# Replacements in a minibinder against an RHS repeat-associated core domain-containing protein

The target is an RHS repeat-associated core domain-containing protein from Morganellaceae.

Target sequence: MGGVNPYSYVHNPTGWVDPFGLTTTSFINDDVVNHSSKGDWKEASSMPPRDRKTFPNGRLSGGGHGQSAIRELEARGIPYNIEHTYPNGVRVGNIPNHASKAKRKGTGQSWFPENWTDADIKHAGKIVWNSPNSSTVTMLSGGTMVSGTHNGVFIRVVRDPKGGGSIFPDNSIQP

Starting binder sequence: MKDHVKRIMIKAAKEIFENIDDLDLTKSYIVTVPDPDFGDVDAVVSDADDGKFFVALVVEGKEYVDFVSEDEVKAFNQ

Co-folded model of the target and the binder:
Amino acid sequence: MGGVNPYSYVHNPTGWVDPFGLTTTSFINDDVVNHSSKGDWKEASSMPPRDRKTFPNGRLSGGGHGQSAIRELEARGIPYNIEHTYPNGVRVGNIPNHASKAKRKGTGQSWFPENWTDADIKHAGKIVWNSPNSSTVTMLSGGTMVSGTHNGVFIRVVRDPKGGGSIFPDNSIQP
Amino acid sequence: MKDHVKRIMIKAAKEIFENIDDLDLTKSYIVTVPDPDFGDVDAVVSDADDGKFFVALVVEGKEYVDFVSEDEVKAFNQ
């Protein structure tokens, strides 16, 4: 028995076509996954001289929600604290030398479960983005956030309005 | 309207940012922002990725949501 309805394609007056909808997650590329998992780093050599003395091994400045970011923190000798581990393995805590004030104390930094690889994070982001069970919010600034659960982890996936994005576990909402 | 609502969001995030060392960031907070045009606006503020705050509020029956970055807060002058 074949399909009852034909597939519909997005019609774009400017000539753009997405025949399968599979390219809707193309923004989840290596840069987004590297940001989300390994993190963005400010190296000491790129800092003003005063800050190089304080941060000789650099500092995490964004993303870094994967175990690969924790391995990098450990390799650099940069302290981090896990304040709470949810039953699903999501960890929340802080990195005292983080570039963002919100991440330096308490539970402002979230990490995926330890056994999730960067490939797992990429896959989870694509699944949550495309899931009919996920919630979608269009931001006032034009970005999109899609939130949902994959393999027991509540995940937020952000597409930035000017390119880029992020995949991260929510700090507070976990099953 | 968008710029006005965004300014209210930044004011709400600024309140959280200025008190952040005393707050539990696994929680959301309601910040009341007085506004000359809309009166008191209640904004829900929670922590988000990369030093951003997720902010949601309702003005004239319409829900608005956005991220507000720490840089936006630091640059804000009212």
């Amino acid at each position: 028995m074949g399909g009852v309805n034909p597939y519909s394609y997005v019609h774009n007056p400017t000539g753009w076509v997405d025949p399968f909808g599979l390219t809707t997650t193309s923004f989840i590329n290596d840069d987004v996954v590297n940001h989300s998992s390994k993190g963005d780093w400010k190296e000491a050599s790129s800092m003003p001289p005063r800050d190089r003395k304080t941060f000789p091994n650099g500092r995490l400045s964004g993303g870094g929600h994967g175990q690969s970011a924790i391995r990098e923190l450990e390799a650099r000798g940069i302290p981090y604290n896990i304040e709470h581990t949810y039953p699903n393995g999501v960890r929340v805590g802080n990195i005292p030398n983080h570039a963002s004030k919100a991440k330096r104390k308490g539970t402002g930094q979230s990490w995926f479960p330890e056994n999730w690889t960067d490939a797992d994070i990429k896959h989870a982001g694509k699944i949550v983005w495309n899931s009919p069970n996920s919630s979608t919010v269009t931001m006032l600034s034009g970005g999109t956030m899609v939130s949902g659960t994959h393999n027991g982890v509540f995940i937020r996936v952000v597409r930035d309005p000017k390119g880029g994005g992020s995949i991260f576990p929510d700090n507070s909402i976990q099953p | 309207m968008k710029d006005h609502v965004k300014r209210i969001m930044i004011k709400a995030a600024k309140e959280i940012f200025e008190n952040i060392d005393d707050l539990d960031l696994t929680k959301s907070y309601i910040v009341t922002v007085p506004d000359p045009d809309f009166g008191d606006v209640d904004a829900v503020v929670s922590d988000a990725d990369d030093g951003k705050f997720f902010v949601a509020l309702v003005v004239e029956g319409k829900e608005y949501v956005d991220f507000v970055s720490e840089d936006e807060v630091k640059a804000f002058n009212q």

Every structure and binding outcome described here is predicted by computation, and none has been measured.

## Trial 1: M9G

Met9, in the binder's first helix, rests against the target's Leu140, and this replacement removes its side chain. Predicted affinity falls sharply, so the starting design stays.

The model cannot place the variant on the target with confidence. Glycine offers the leucine no nonpolar side chain and also tends to loosen helices, so the cost may lie in packing, folding or both.

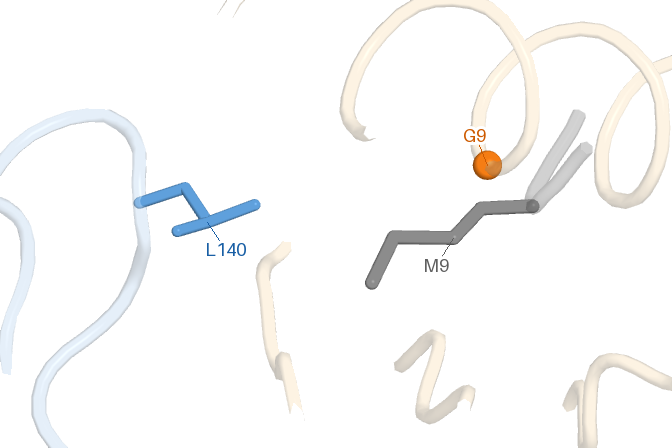
M9G is shown beside the target's Leu140, with the old side chain in gray, the new residue in orange and the target in blue. In every panel, a dashed line is a polar contact in that particular model; some don't hold up in repeat predictions, and the text doesn't count them.

## Trial 2: E70K

Glu70, in the binder's second helix, becomes lysine. The glutamate lies against the target's Ser100 and Lys101, and it hydrogen-bonds to Ser100 and to the backbone of Lys101 and Ala102. The replacement is predicted to diminish binding greatly and is dropped.

No reliable complex emerges. A carboxylate suits exposed backbone NH groups because it accepts their hydrogen bonds. Lysine cannot do this, and its positive charge is probably unwelcome near the target's Lys101.

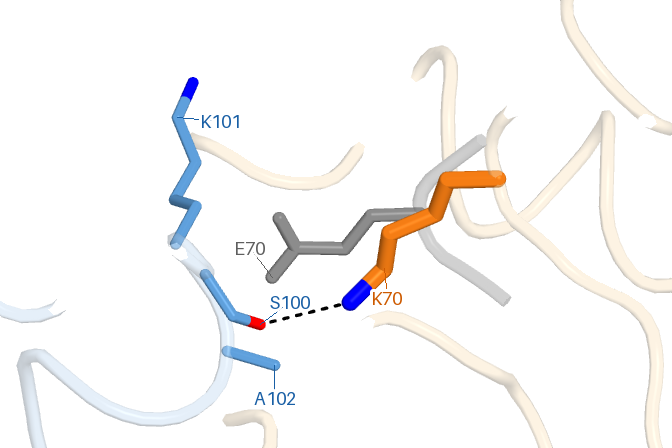
E70K is shown with the target's Ser100, Lys101 and Ala102.

## Trial 3: K2I, F17L and D66R

In the binder's first helix, Lys2 touches the target's Leu140 and Phe17 touches its Lys101. Asp66, in the binder's fourth strand, contacts the target's Leu140 and hydrogen-bonds to both the side chain and backbone of Ser141. With isoleucine, leucine and arginine in these three places, the design is far less likely to bind, by the model, and none is kept.

The binding arrangement becomes uncertain. A long, positive arginine seems a poor substitute for the short aspartate that holds the target's Ser141, but either of the other replacements could also be responsible.

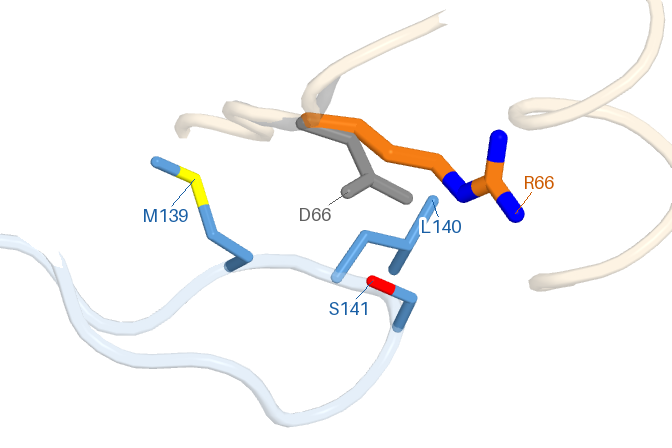
D66R is laid onto the earlier design's pose beside the target's Met139, Leu140 and Ser141.

## Trial 4: D49V

Valine replaces Asp49 in the binder's second strand. The aspartate hydrogen-bonds to the target's His35, His65 and Ser166 and sits against His65 and Phe168. Predicted affinity is essentially unchanged, and the starting design remains the best design so far.

The binder shifts, however. Val49 meets the target's His65, Ser110, Phe168, Asp170 and Asn171, and its backbone bonds to Lys103. The binder's Asp47 and Ala48 lose their links to that lysine, while its Asp50 leaves the target's Gly62 and gains a bond to Ser166. The new contacts appear to roughly repay the lost ones, so similar outcomes can conceal different interfaces.

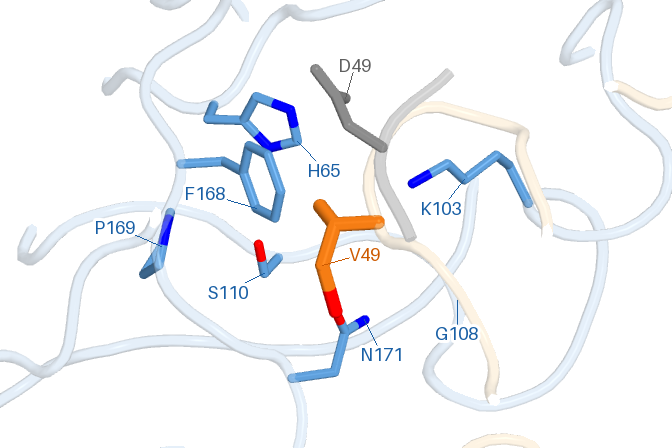
D49V is shown among target residues including His65, Lys103, Ser110, Phe168 and Asn171.

## Trial 5: V5Y, M9F and E70Y

Three binder positions become aromatic. Val5 and Met9, in the first helix, both touch the target's Leu140, while Glu70 bonds to the target segment from Ser100 to Ala102. The combination is predicted to destabilize the complex severely and is set aside.

The model finds no dependable docking. The rings may crowd the target's Leu140, and tyrosine lacks the carboxylate of the binder's Glu70, but these effects cannot be separated here.

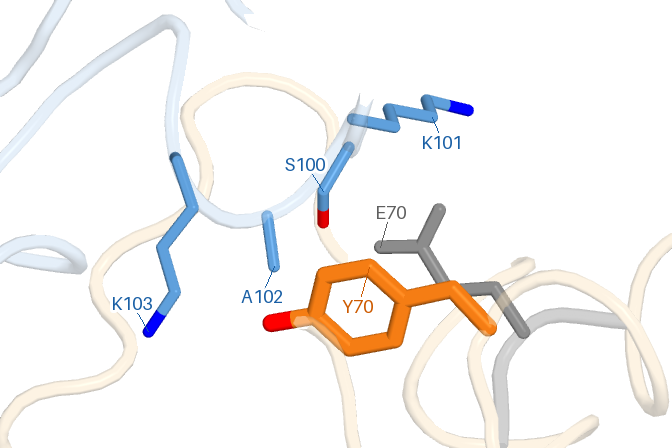
E70Y is overlaid on the earlier design's pose with the target's Ser100 through Lys103.

## Trial 6: A13V

Ala13, in the binder's first helix, has no lasting contact with the target. Changing it to valine is expected to hurt a great deal, so alanine stays.

The variant has no trustworthy bound structure, and interface contacts do not explain the loss. Valine is bulkier and less suited to helices than alanine, so it may disturb the binder's own fold.

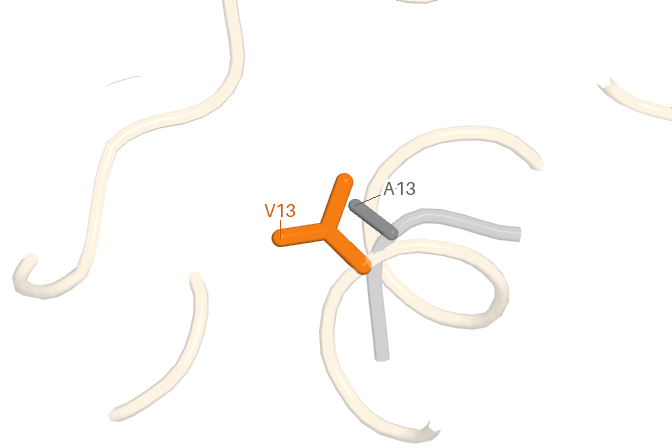
A13V is shown with no target residue near enough to draw.

## Trial 7: E70W

Tryptophan now takes the place of the binder's Glu70, the hydrogen-bond partner of the target's Ser100, Lys101 and Ala102. Predicted affinity drops steeply, and glutamate is retained.

Again the model cannot settle on a complex. Lysine and tryptophan are very different side chains, yet each does poorly alone, and the tyrosine variant is consistent with them. The likeliest common cause is the missing carboxylate.

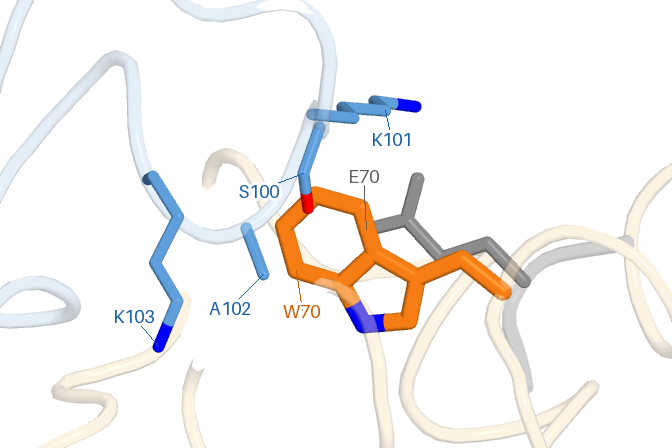
E70W is shown next to the target's Ser100 through Lys103.

## Trial 8: E18D, A48S and V59I

The binder's Glu18, in the first helix, and Val59, in the third strand, make no consistent target contact. Its Ala48, in the second strand, bonds through the backbone to the target's Lys103. Together the three replacements are predicted to boost binding, and this becomes the best design so far.

Ser48 keeps the backbone bond, while Asp18 and Ile59 still have no regular target partner. The contacts leave the gain unexplained. Subtle changes within the binder may matter, but no single replacement can take the credit.

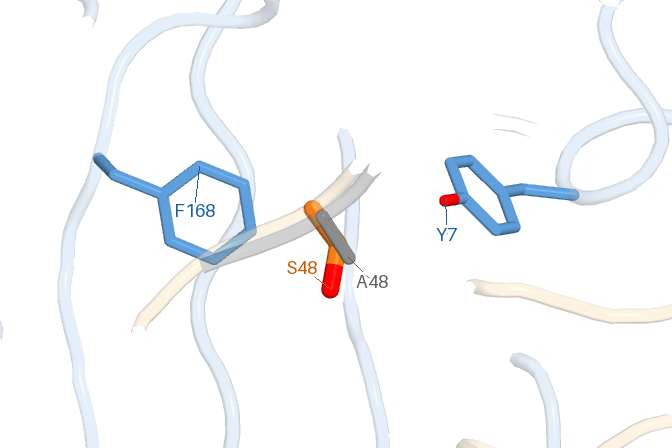
A48S is shown with the target's Tyr7 and Phe168.

## Trial 9: F67L

Phe67, in the binder's fourth strand, lies against the target's Met139 and Val158. Leucine here is predicted to diminish binding and is not carried forward.

Leu67 keeps only the Met139 contact, the binder shifts, and its Phe54 loses touch with that same target methionine. The broad ring probably fits this nonpolar patch better than a branched side chain does.

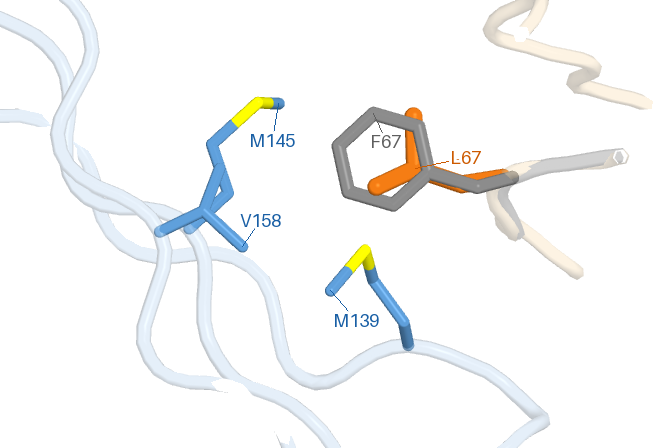
F67L is shown with the target's Met139, Met145 and Val158.

## Trial 10: F54L

The same exchange is made at Phe54, in the binder's third strand, where the ring touches the target's Met139 and Met145. Predicted affinity rises, and Leu54 joins the best design so far.

Leucine retains only the Met145 contact. Elsewhere, the binder's Leu25 gains a backbone bond to the target's Thr107 and loses contact with Ala102. The binder's Thr26 loses its backbone bond to the target's Ser172, and the binder's Asp50 comes near the target's like-charged Asp40. These mixed changes offer no clear explanation, though a smaller side chain may let the surfaces settle together more easily.

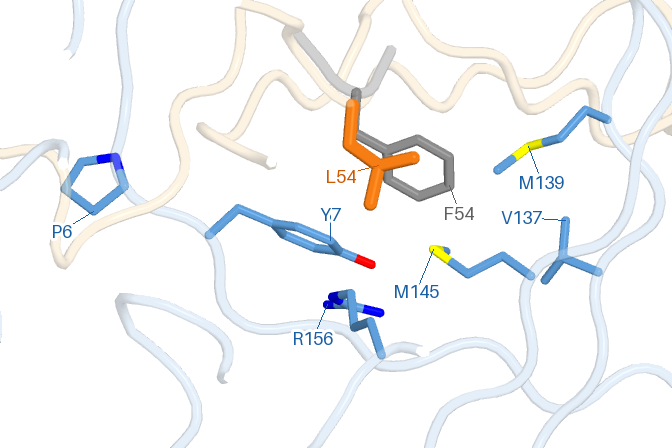
F54L is shown among target residues including Val137, Met139, Met145 and Arg156.

## Trial 11: V5I

Val5, which meets the target's Leu140 from the binder's first helix, grows by one carbon to isoleucine. The replacement is predicted to stabilize the complex and is kept.

Ile5 touches the same leucine, with no new partner. It may fill the space more snugly, and isoleucine is also somewhat more comfortable in a helix than valine.

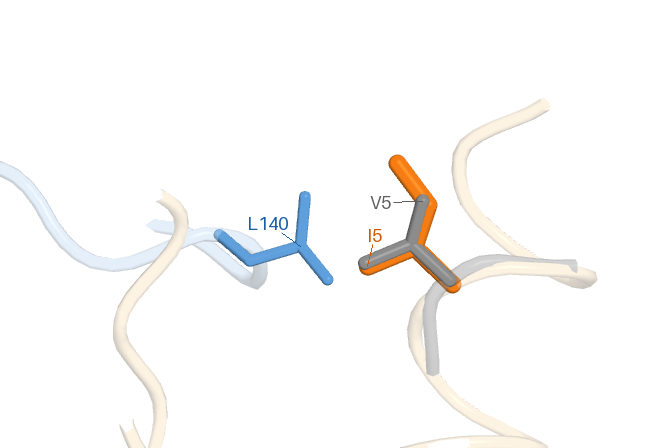
V5I is shown beside the target's Leu140.

## Trial 12: L25G

Glycine replaces Leu25 in a binder loop. In the best design so far, this leucine touches the target's Gly108 and, once again, Ala102, and its backbone bonds to Thr107. The variant is less likely to bind, by the model, so leucine stays.

Gly25 keeps the backbone bond but loses the packing. Elsewhere, the binder's Lys6, Phe17 and Asp47 gain interactions, while its Asp50 and Val65 lose theirs with the target's His35 and Met139, respectively. Lost nonpolar contact and a floppier loop plausibly outweigh the gains.

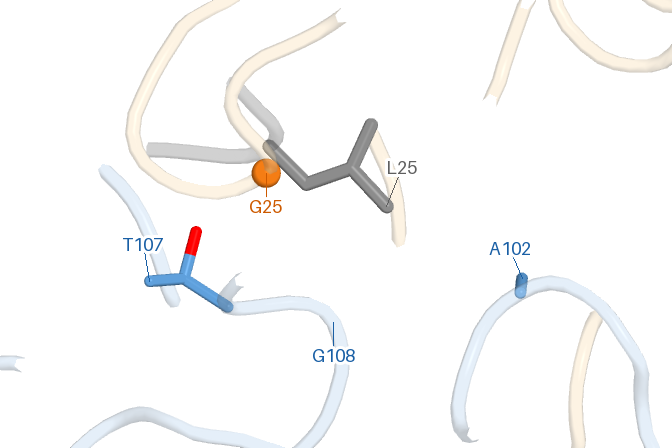
L25G is shown with the target's Ala102, Thr107 and Gly108.

## Trial 13: F67L

Leucine is tried at binder position 67 again, now alongside Leu54 and Ile5, with the phenylalanine still contacting the target's Met139 and Val158. Predicted affinity falls, and Phe67 is retained.

This time Leu67 reaches the target's Met139, Met145 and Val158, and the binder's Lys6 meets the target's Leu140. However, the binder's Ser48 and Val65 lose contact with the target's Phe168 and Met139, respectively. Leucine fares worse in both backgrounds, which suggests that the ring's shape matters more than how many neighbors a side chain touches.

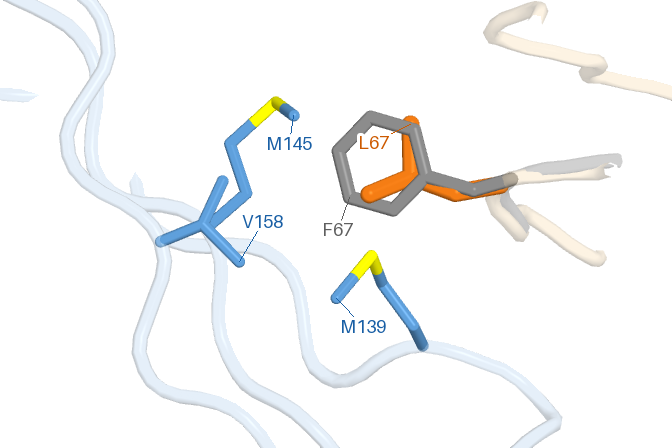
F67L is shown against the target's Met139, Met145 and Val158.

## Trial 14: I5Q, I20Y and F67Y

In the binder's first helix, Ile5 contacts the target's Leu140, and Ile20 contacts its Lys101 and Ala102. The binder's Phe67 covers the target's Met139 and Val158. Putting glutamine at the first position and tyrosine at the other two is expected to hurt badly, and all three are discarded.

Gln5 only grazes Leu140. Tyr20 touches Ala102 and bonds to its backbone but leaves Lys101, while Tyr67 keeps both partners. The binder's Asp24, Leu25 and Asp49 also lose interactions, although its Asp47 and Leu54 gain some. Poorer nonpolar cover for the target's Leu140 is one plausible cause, but the trial does not isolate it.

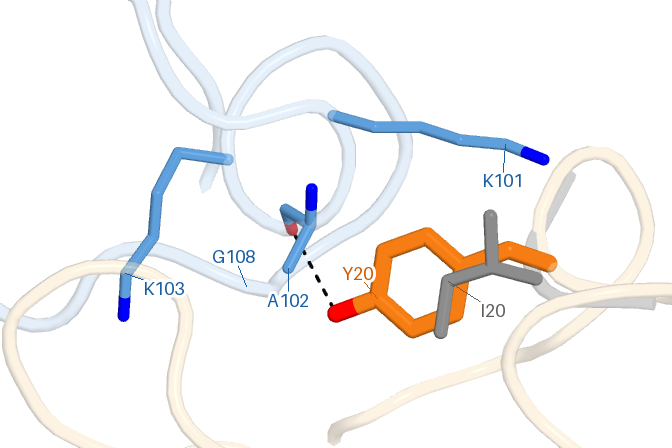
I20Y is shown with the target's Lys101, Ala102, Lys103 and Gly108.

## Trial 15: L25N

The binder's Leu25, which sits against the target's Ala102 and Gly108 and bonds through its backbone to Thr107, becomes the similarly sized but polar asparagine. This is predicted to destabilize the complex, and leucine remains.

Asn25 merely brushes the target's Thr107, though the binder's Phe17 gains a backbone bond to the target's Lys101. Taken with the glycine result, this suggests that the loop needs nonpolar bulk here.

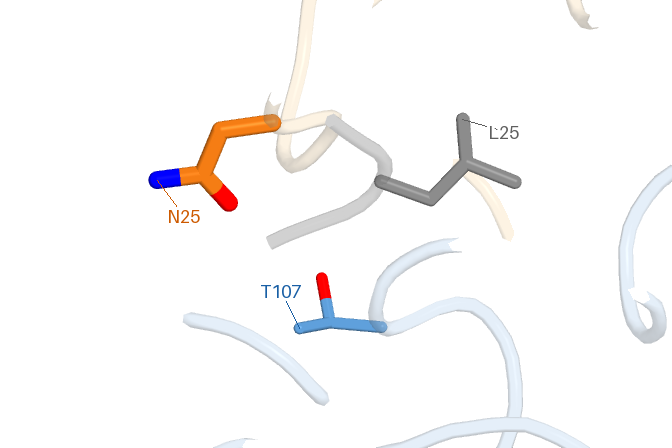
L25N is shown near the target's Thr107, with the old binder laid onto the new pose.

## The design with V5I, E18D, A48S, F54L and V59I

The best design overall comes from trial 11 and includes the replacements from trials 8 and 10. Its predicted binding is far better than that of the starting design, and the model is confident of its interface.

Final binder sequence: MKDHIKRIMIKAAKEIFDNIDDLDLTKSYIVTVPDPDFGDVDAVVSDSDDGKFLVALVIEGKEYVDFVSEDEVKAFNQ

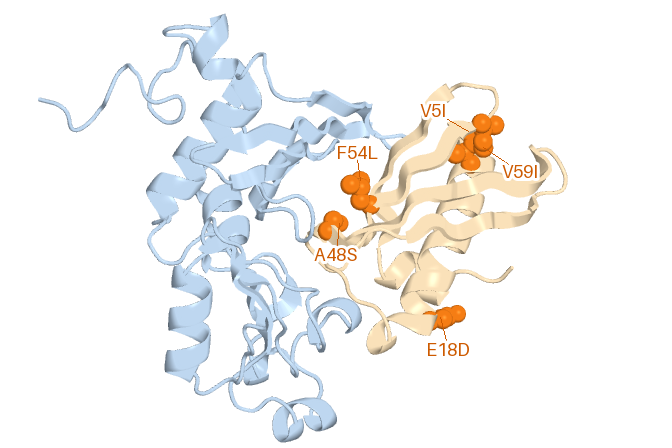
The whole final complex is shown with the target in pale blue, the binder in pale orange and the side chains that differ from the start as orange spheres.

## What this target wants from a binder

The predictions favor closely fitted nonpolar side chains around the target's Met139, Leu140, Met145 and Val158. On the binder, that means Ile5 and Met9 against the leucine, phenylalanine at position 67, and leucine in preference to phenylalanine at 54. Beside this patch, the binder's Val65 pairs backbone to backbone with the target's Leu140, and the binder's Asp66 bonds to the target's Ser141, though neither is tested alone.

Along the target's Ser100 to Gly108, the predictions favor glutamate at binder position 70 to accept backbone hydrogen bonds, and leucine at 25 to supply nonpolar contact. The binder's Asp47 to Asp50 form a polar network with the target's Lys103, His35, His65 and Ser166. This region seems more adaptable, since valine at 49 is tolerated.

The model disfavors lysine or tryptophan at binder position 70, glycine at 9 or 25, asparagine at 25 and leucine at 67. It also disfavors valine in place of Ala13, so even a residue with no lasting target contact deserves care.